The target is a response regulator transcription factor from Deinococcus soli, possibly a single domain of it, and the binder is an antibody Fv.

Target sequence: MTTPTPCPACAARDVVRAAAQAKIAHLTPRQLDIARLIAQGKRNLQISLELDIGEKTVRNITAQIYAELNLNTRTELGRLVWEAE

Starting binder sequences: VH: EVQLQESGPSLVKPSQTLSLTCSVTGDSITRSSYSWIRKFPGNKLEYMGYILASGLTGYHPSLKSRISITRDTSKNQHYLQLSSVTTEDTATYYCANEFTFYWGEGTLVTVSA VL: DIVLTQSPATLSVTPGDSVSLSCRASQSVGLNLHWYQQKSHESPRLLIKYADELNSGIPSRFSGSGSGTDFTLSINSVETEDFGMYFCQQDKTALSTFGGGTKLEIK

The two are predicted to dock like this:
């Protein structure tokens, strides 16, 4: 019997993906859906309209996401979201 | 507007696998996350698990050995499988969109000999 | 798991009364608390999201307040269509939990 051996680049990507998935595992599905919007460059007003909530609430949710992930920038958030996918 | 419709057998025998389909219209299931929730007799709600827009899943620990949530993006459907059912699994089963908070109509599944 | 305790379990009122329903969390959920209505033989309908944001299409007689562990759903001047079950849901944690519900019934 034989099994395919993963390529080294594929194995390295799997390690990165697993680490990213572990970091986001405690976020809610809704927080992750919102994080994807932020990573796409959408601003608070756009997110407010899509979620049908006030901009103050968007700021609170966004701050919660950054705090829970220990991140400071949209670029960091975008990288994390991409790596987990 | 997104619409959700659960379907599947209404009667399942103990020890069998409960299999349900959530059919989604009005948006692609890859744009947001979805969940399965059940309501027991007596109005207790249980969040069973979720499937993210990416396809990643998470399950309630009490169900982790028996539950599977999958999808078929070409049919725009999600699937729930719950194995080794007992009468305690009798409930109304709902799928829900996590982004819009919309729930399907629900489908009652009775587990009985 | 975060436990949500709803009180009272049943509330019997006459149309026109104003009421408040309580949901208390066993630990802080911040603003991640949502309210649903479920009438007989219907699916749950979202009323309030993120503690106090009225969902589109929901009458303004509904409002929500609170943060952290103590939350209130208020209905000013209950109408006949408002009778049914009311549930709170927290989604601070990846796996959500629900309260046990409050039944609003006609006196």
């Amino acid at each position: 019997m034989t099994t395919p051996t993963p390529c080294p680049a594929c194995a390295a990507r799997d390690v990165v993906r697993a680490a990213a998935q572990a970091k986001i595992a405690h976020l809610t599905p809704r927080q992750l859906d919102i994080a994807r919007l932020i990573a796409q460059g959408k601003r608070n007003l756009q997110i407010s309209l899509e979620l049908d909530i006030g901009e103050k609430t968007v700021r609170n949710i966004t701050a919660q996401i950054y705090a829970e992930l220990n991140l400071n920038t949209r670029t960091e958030l975008g990288r994390l979201v991409w790596e987990a996918e | 507007e997104v619409q959700l419709q659960e379907s599947g057998p209404s009667l399942v025998k103990p020890s069998q696998t409960l299999s349900l389909t959530c059919s989604v219209t009005g948006d692609s299931i890859t744009r947001s996350s979805y969940s399965w929730i059940r309501k027991f007799p007596g109005n207790k709600l249980e969040y069973m698990g979720y499937i993210l827009a990416s396809g990643l899943t998470g399950y309630h620990p009490s169900l982790k050995s028996r539950i599977s949530i999958t999808r078929d993006t070409s049919k725009n459907q999600h699937y729930l499988q719950l194995s080794s059912v007992t009468t305690e699994d009798t409930a109304t089963y709902y799928c829900a969109n996590e982004f819009t908070f919309y729930w399907g109509e629900g489908t009652l599944v009775t587990v009985s000999a | 798991d975060i436990v949500l305790t709803q009180s009272p379990a049943t509330l019997s009122v006459t149309p026109g009364d104003s009421v408040s329903l309580s949901c208390r969390a066993s630990q802080s959920v911040g603003l991640n608390l949502h309210w649903y209505q479920q009438k007989s033989h219907e699916s749950p309908r979202l009323l309030i999201k993120y503690a106090d944001e009225l969902n589109s299409g929901i009458p303004s007689r509904f409002s929500g307040s609170g943060s952290g562990t103590d939350f209130t759903l208020s209905i000013n001047s209950v109408e006949t269509e408002d009778f049914g079950m009311y549930f709170c849901q927290q989604d601070k944690t990846a796996l959500s939990t629900f309260g046990g519900g409050t039944k609003l019934e006609i006196k």

The site is a mostly helical surface where charged R30, D33 and D52 lie among nonpolar P29, L32, L51 and I53. Binder residues are marked HC (heavy chain) or LC (light chain) and numbered sequentially along each chain; unmarked residues are the target's. All structures and binding effects here are model predictions, not experimental findings. Each candidate is built on and compared with the parent, the best design so far.

Q: Is HC F99Y, in CDR-H3, a gain or a loss for binding?

A: A predicted loss, so the parent stays. The phenylalanine lies against D33, L37 and L51. Tyrosine no longer touches L37, and HC S33 loses its P29 contact and its backbone hydrogen bond to D33. Accommodating a hydroxyl on the rigid ring may disturb the nearby loop.

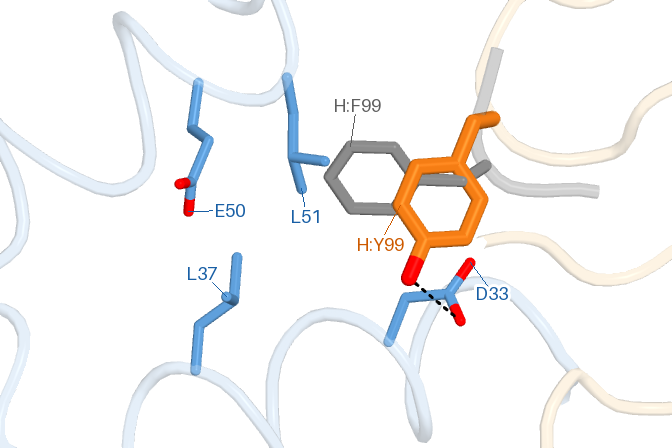
HC F99Y near D33, L37, E50 and L51, with the old side chain gray, the new one orange and target residues blue. Only one of the repeated predictions is pictured each time, with dashes for its possible hydrogen bonds; the description keeps to bonds found in a majority of the models.

Q: Does HC S54F, in CDR-H2, outperform the parent?

A: Yes, it is predicted to, and it becomes the parent. Serine only grazes R36 and E85, whereas phenylalanine reaches I24, L32 and A84. The ring probably helps by covering a nonpolar patch that serine leaves open.

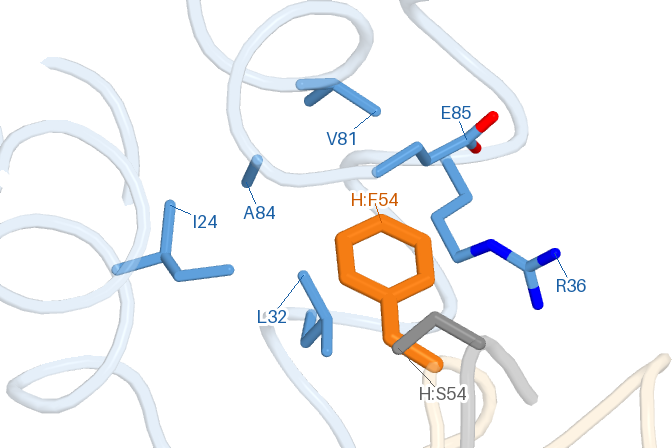
HC S54F with I24, L32, R36, V81, A84 and E85.

Q: Do HC T30R (CDR-H1) and HC Y50D (CDR-H2) do anything to binding?

A: Yes, they greatly weaken predicted binding and are dropped. In the parent, the HC T30 backbone hydrogen-bonds to R36 and HC Y50 rests on P29. The candidate has no reliable pose. Aspartate would be a poor cover for proline, but either mutation could be responsible.

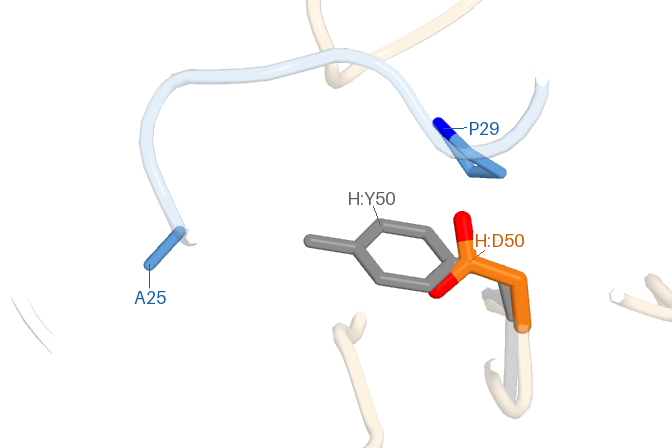
HC Y50D laid onto the parent's pose, near A25 and P29.

Q: Up, down or flat: binding after HC S33M (CDR-H1) and LC K49L (framework)?

A: Far down in the prediction, so neither is kept. HC S33 touches P29 and hydrogen-bonds to D33, while LC K49 forms a salt bridge with D52. No dependable pose emerges. Methionine may crowd the serine's place, and leucine cannot pair with an acid.

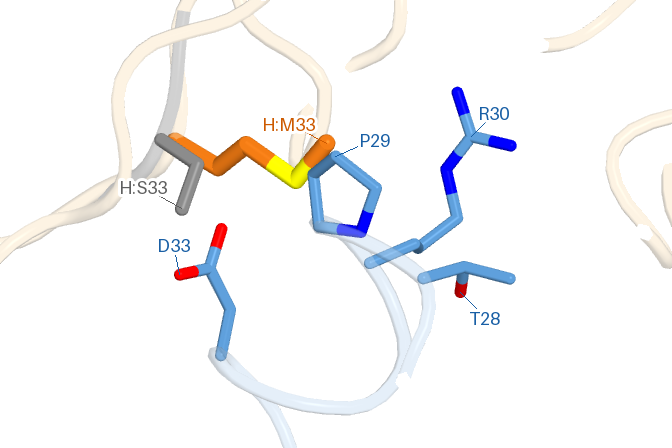
HC S33M laid onto the parent's pose, near T28, P29, R30 and D33.

Q: What would you expect from HC T30S with LC L31M (CDR-L1)?

A: Expect roughly unchanged binding; the parent stays. The bond from HC 30 to R36 survives, as suits one made through the backbone. LC L31 only brushes N60 and methionine finds no steady partner, so little seems at stake.

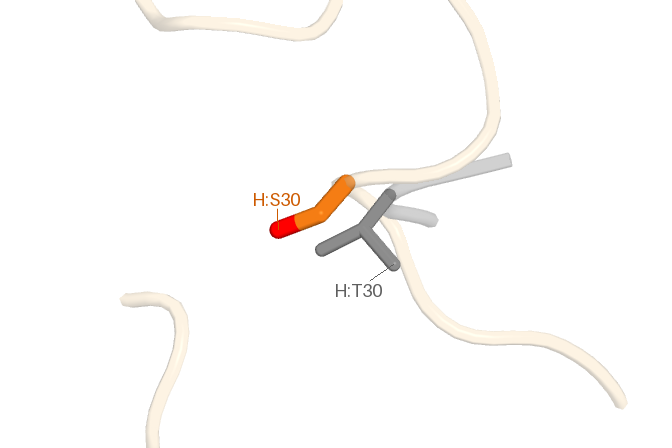
HC T30S, with no target residue close enough to draw.

Q: Would HC S33G with HC F101L (CDR-H3) outcompete the parent?

A: Plausibly not; they are modelled as evenly matched, and the parent stays. Glycine keeps only the backbone bond to D33, while leucine takes over the ring's contact with R30. That arginine loses its salt bridge to HC E98 but gains hydrogen bonds to LC Y50 and the HC F99 backbone, which may compensate.

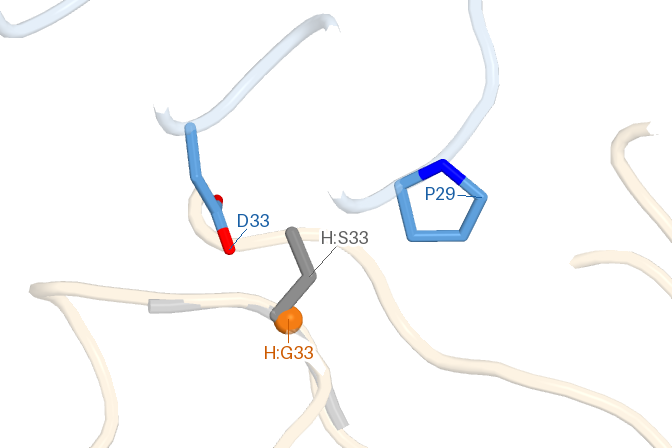
HC S33G beside P29 and D33.

Q: Are HC S33F and HC L56Y (CDR-H2) a gain or a loss?

A: A large predicted loss, and both are discarded. Rings replace the serine next to P29 and D33 and the leucine against Q21, and the model cannot place the binder with confidence. Crowding at HC 33 is plausible, though the tyrosine may contribute.

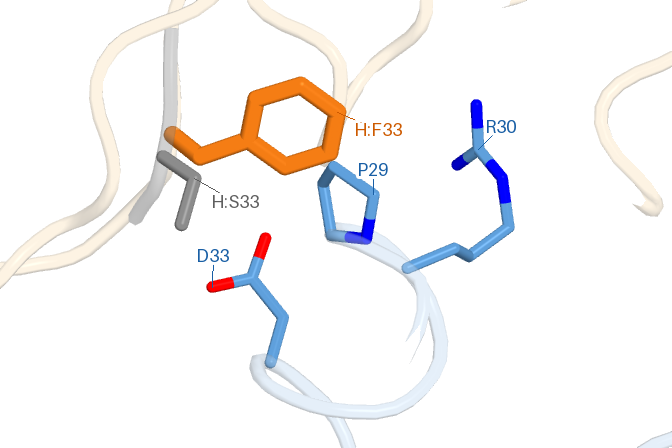
HC S33F with P29, R30 and D33.

Q: Does LC L31A with LC A94K (CDR-L3) outperform the parent?

A: Yes, in the prediction, and both are carried forward. LC 31 goes from a glancing touch to no steady contact. At LC 94, where alanine skims L27, T28 and P29, lysine lies along H26, L27 and T28 and hydrogen-bonds to the A25 backbone. Its reach is the likelier explanation, although it is not tested alone.

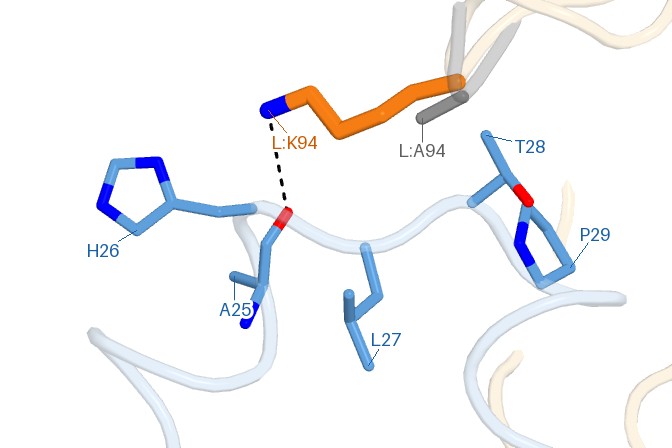
LC A94K alongside A25, H26, L27, T28 and P29.

Q: Do HC F99I and LC D91N (CDR-L3) affect binding?

A: Yes, predicted binding weakens sharply, and neither is kept. The pair removes the ring against D33, L37 and L51 and the charge that forms a salt bridge with R30. Without a trustworthy pose, the cause remains uncertain.

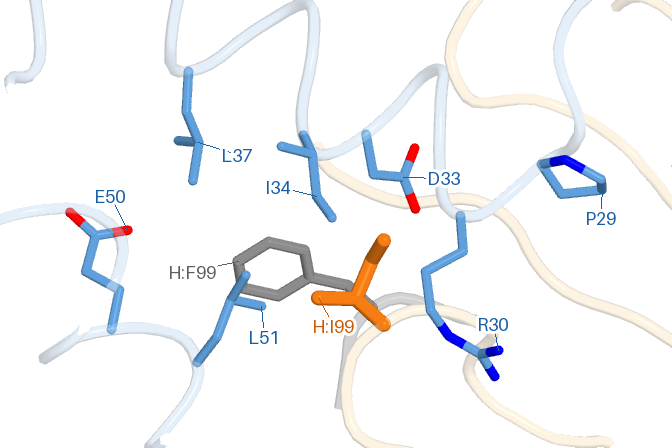
HC F99I laid onto the parent's pose, among P29, R30, D33, I34, L37, E50 and L51.

Q: Up, down or flat after HC L56S and HC F101Q?

A: Flat, as modelled, so the parent stays. Serine hardly reaches Q21, while glutamine still lies against R30. The HC E98 salt bridge to R30 and the HC R31 backbone bond to R36 disappear, suggesting that neither is essential.

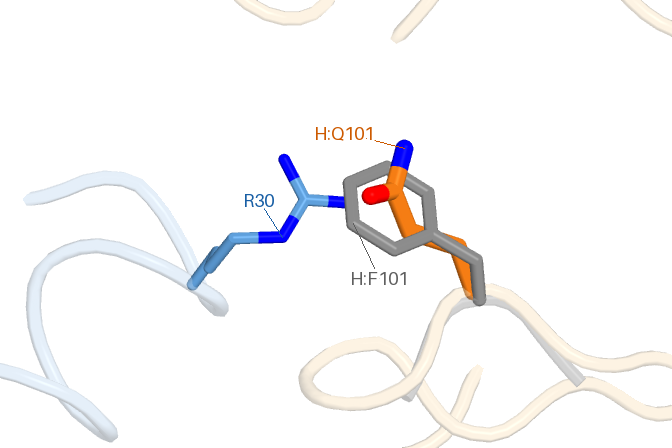
HC F101Q next to R30.

Q: What would you expect from HC T30R with LC Y50G (CDR-L2)?

A: Expect much weaker binding; both are dropped. Arginine retains the backbone bond to R36, but glycine gives up the tyrosine's contacts with I53, T57 and I61. LC K49 also loses its D52 salt bridge and its bond to the L51 backbone. The missing ring is the likelier cause.

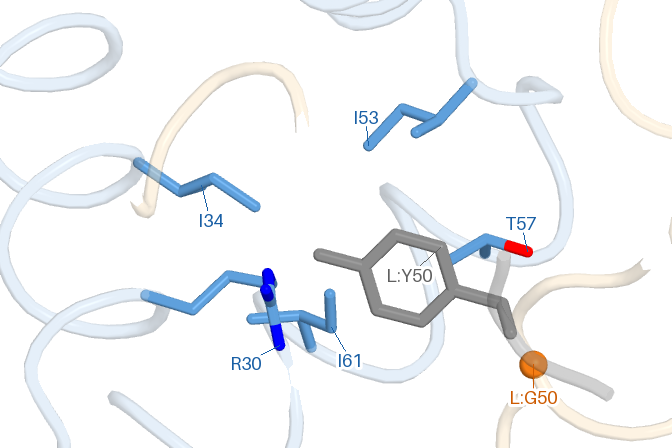
LC Y50G with R30, I34, I53, T57 and I61.

Q: Would LC Y50N with LC D91S outcompete the parent?

A: No, it is predicted to lose badly and is set aside. Asparagine touches T57 but neither isoleucine. Serine gives up the R30 salt bridge and merely grazes T28, and HC E98 loses its bonds to R30. Lost nonpolar cover and lost charge pairing may both matter.

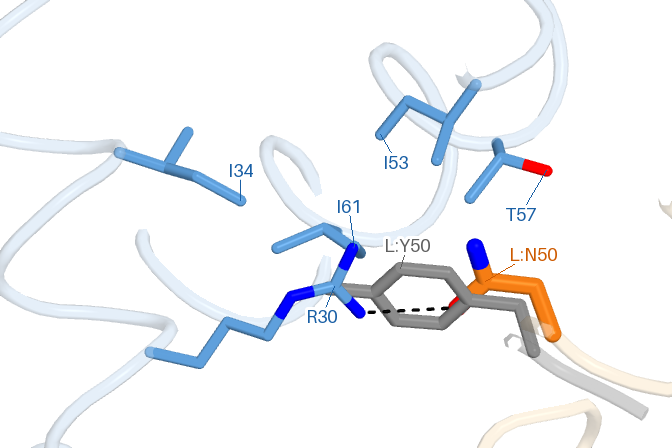
LC Y50N with R30, I34, I53, T57 and I61.

Q: Are HC L52N (CDR-H2) and HC F99K a gain or a loss?

A: A predicted gain, giving a new parent. Asparagine keeps the L32 contact but leaves P29, whose backbone now bonds to HC S33. Lysine touches D33 and L51 and adds a backbone bond to R30, while LC K49 loses its bond to L51. A flexible cation may suit the acidic D33, though no salt bridge appears and neither mutation is isolated. Lysine, like tyrosine, misses L37, so that contact seems dispensable.

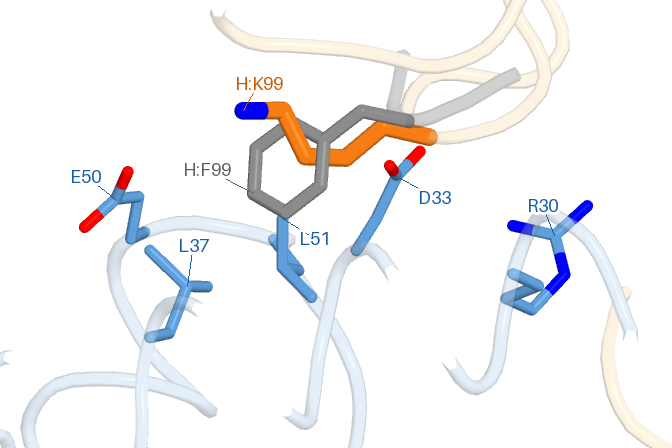
HC F99K among R30, D33, L37, E50 and L51.

Q: Does HC Y50F with LC S56N (CDR-L2) outperform the parent?

A: No, they are predicted to perform alike, and the parent stays. Phenylalanine still covers P29, suggesting the hydroxyl is optional. Asparagine loses serine's hydrogen bond to D52, and HC K99 slips off D33, at little apparent cost.

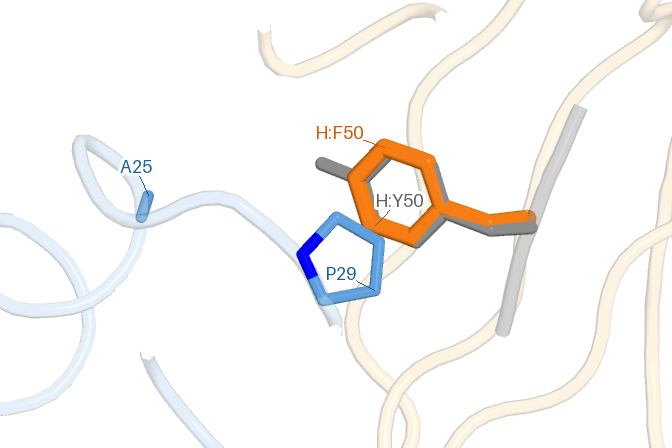
HC Y50F near A25 and P29.

Q: Do HC A53L (CDR-H2) and LC K92Y (CDR-L3) change binding?

A: Not really; the prediction is neutral, and neither is kept. Leucine adds L32 and D33 to alanine's R36 contact, but HC F54 loses R36, perhaps cancelling any benefit. LC 92 stays peripheral, brushing T28 and now Q64.

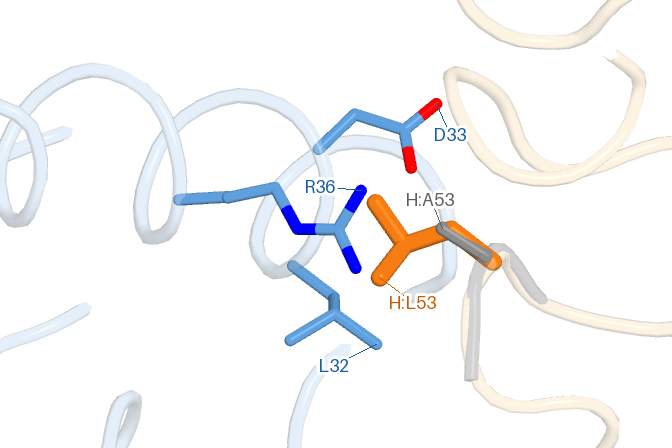
HC A53L with L32, D33 and R36.

Q: Up, down or flat after HC S33E and LC D91E?

A: Steeply down in the model, so both are dropped. LC E91 preserves the R30 salt bridge. HC E33 gains one with R36, but loses serine's hydrogen bonds and puts a negative charge beside D33. Repulsion and bulk there are the probable trouble.

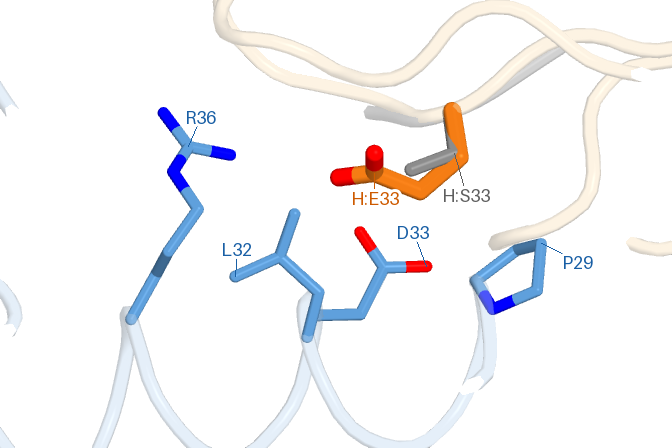
HC S33E with P29, L32, D33 and R36.

Q: What would you expect from HC S32T (CDR-H1) with HC A53S?

A: Expect stronger binding; both are kept. HC 32 goes from skimming D33 and R36 to hydrogen-bonding with D33, and serine at HC 53 adds a hydrogen bond to the existing R36 contact. HC S33 loses its bonds to P29 and D33. Small hydroxyl side chains seem to suit this charged pair, though their separate shares are unknown.

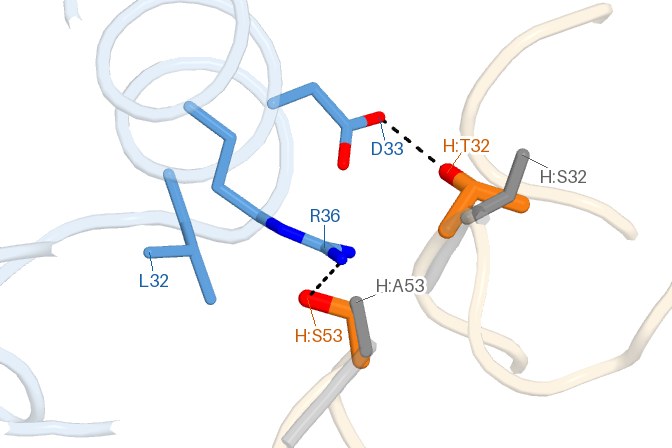
HC A53S and HC S32T with L32, D33 and R36.

The best design overall carries HC S32T, L52N, A53S, S54F and F99K, plus LC L31A and A94K. It is predicted to bind far better than the start, with a confidently modelled interface.

Final sequences: VH: EVQLQESGPSLVKPSQTLSLTCSVTGDSITRTSYSWIRKFPGNKLEYMGYINSFGLTGYHPSLKSRISITRDTSKNQHYLQLSSVTTEDTATYYCANEKTFYWGEGTLVTVSA VL: DIVLTQSPATLSVTPGDSVSLSCRASQSVGANLHWYQQKSHESPRLLIKYADELNSGIPSRFSGSGSGTDFTLSINSVETEDFGMYFCQQDKTKLSTFGGGTKLEIK

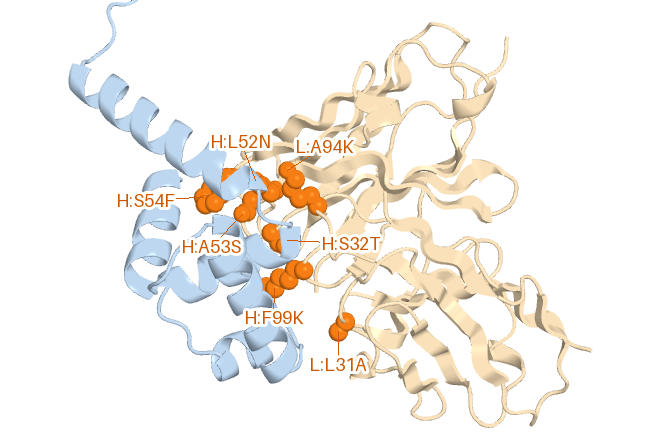
The final complex, with the target pale blue, the binder pale orange and side chains that differ from the start as orange spheres.

The predictions favor covering this target's nonpolar patches with rings: HC F54 over I24, L32 and A84, LC Y50 over I53 and I61, and tyrosine or phenylalanine at HC 50 over P29. Only HC F54 is supported by an isolated gain. Around the charged residues, they favor small hydroxyl side chains at HC 32 and HC 53 for D33 and R36, and lysine at LC 49 for D52. Lysine also suits LC 94, along A25 to T28, and HC 99, beside R30 and L51.

They disfavor tyrosine at HC 99 and, on evidence from paired mutations, bulk or negative charge at HC 33 and loss of the ring at either chain's position 50. LC D91 is safest left alone: every candidate that changes it fares far worse, although it makes no clear contact in the final model.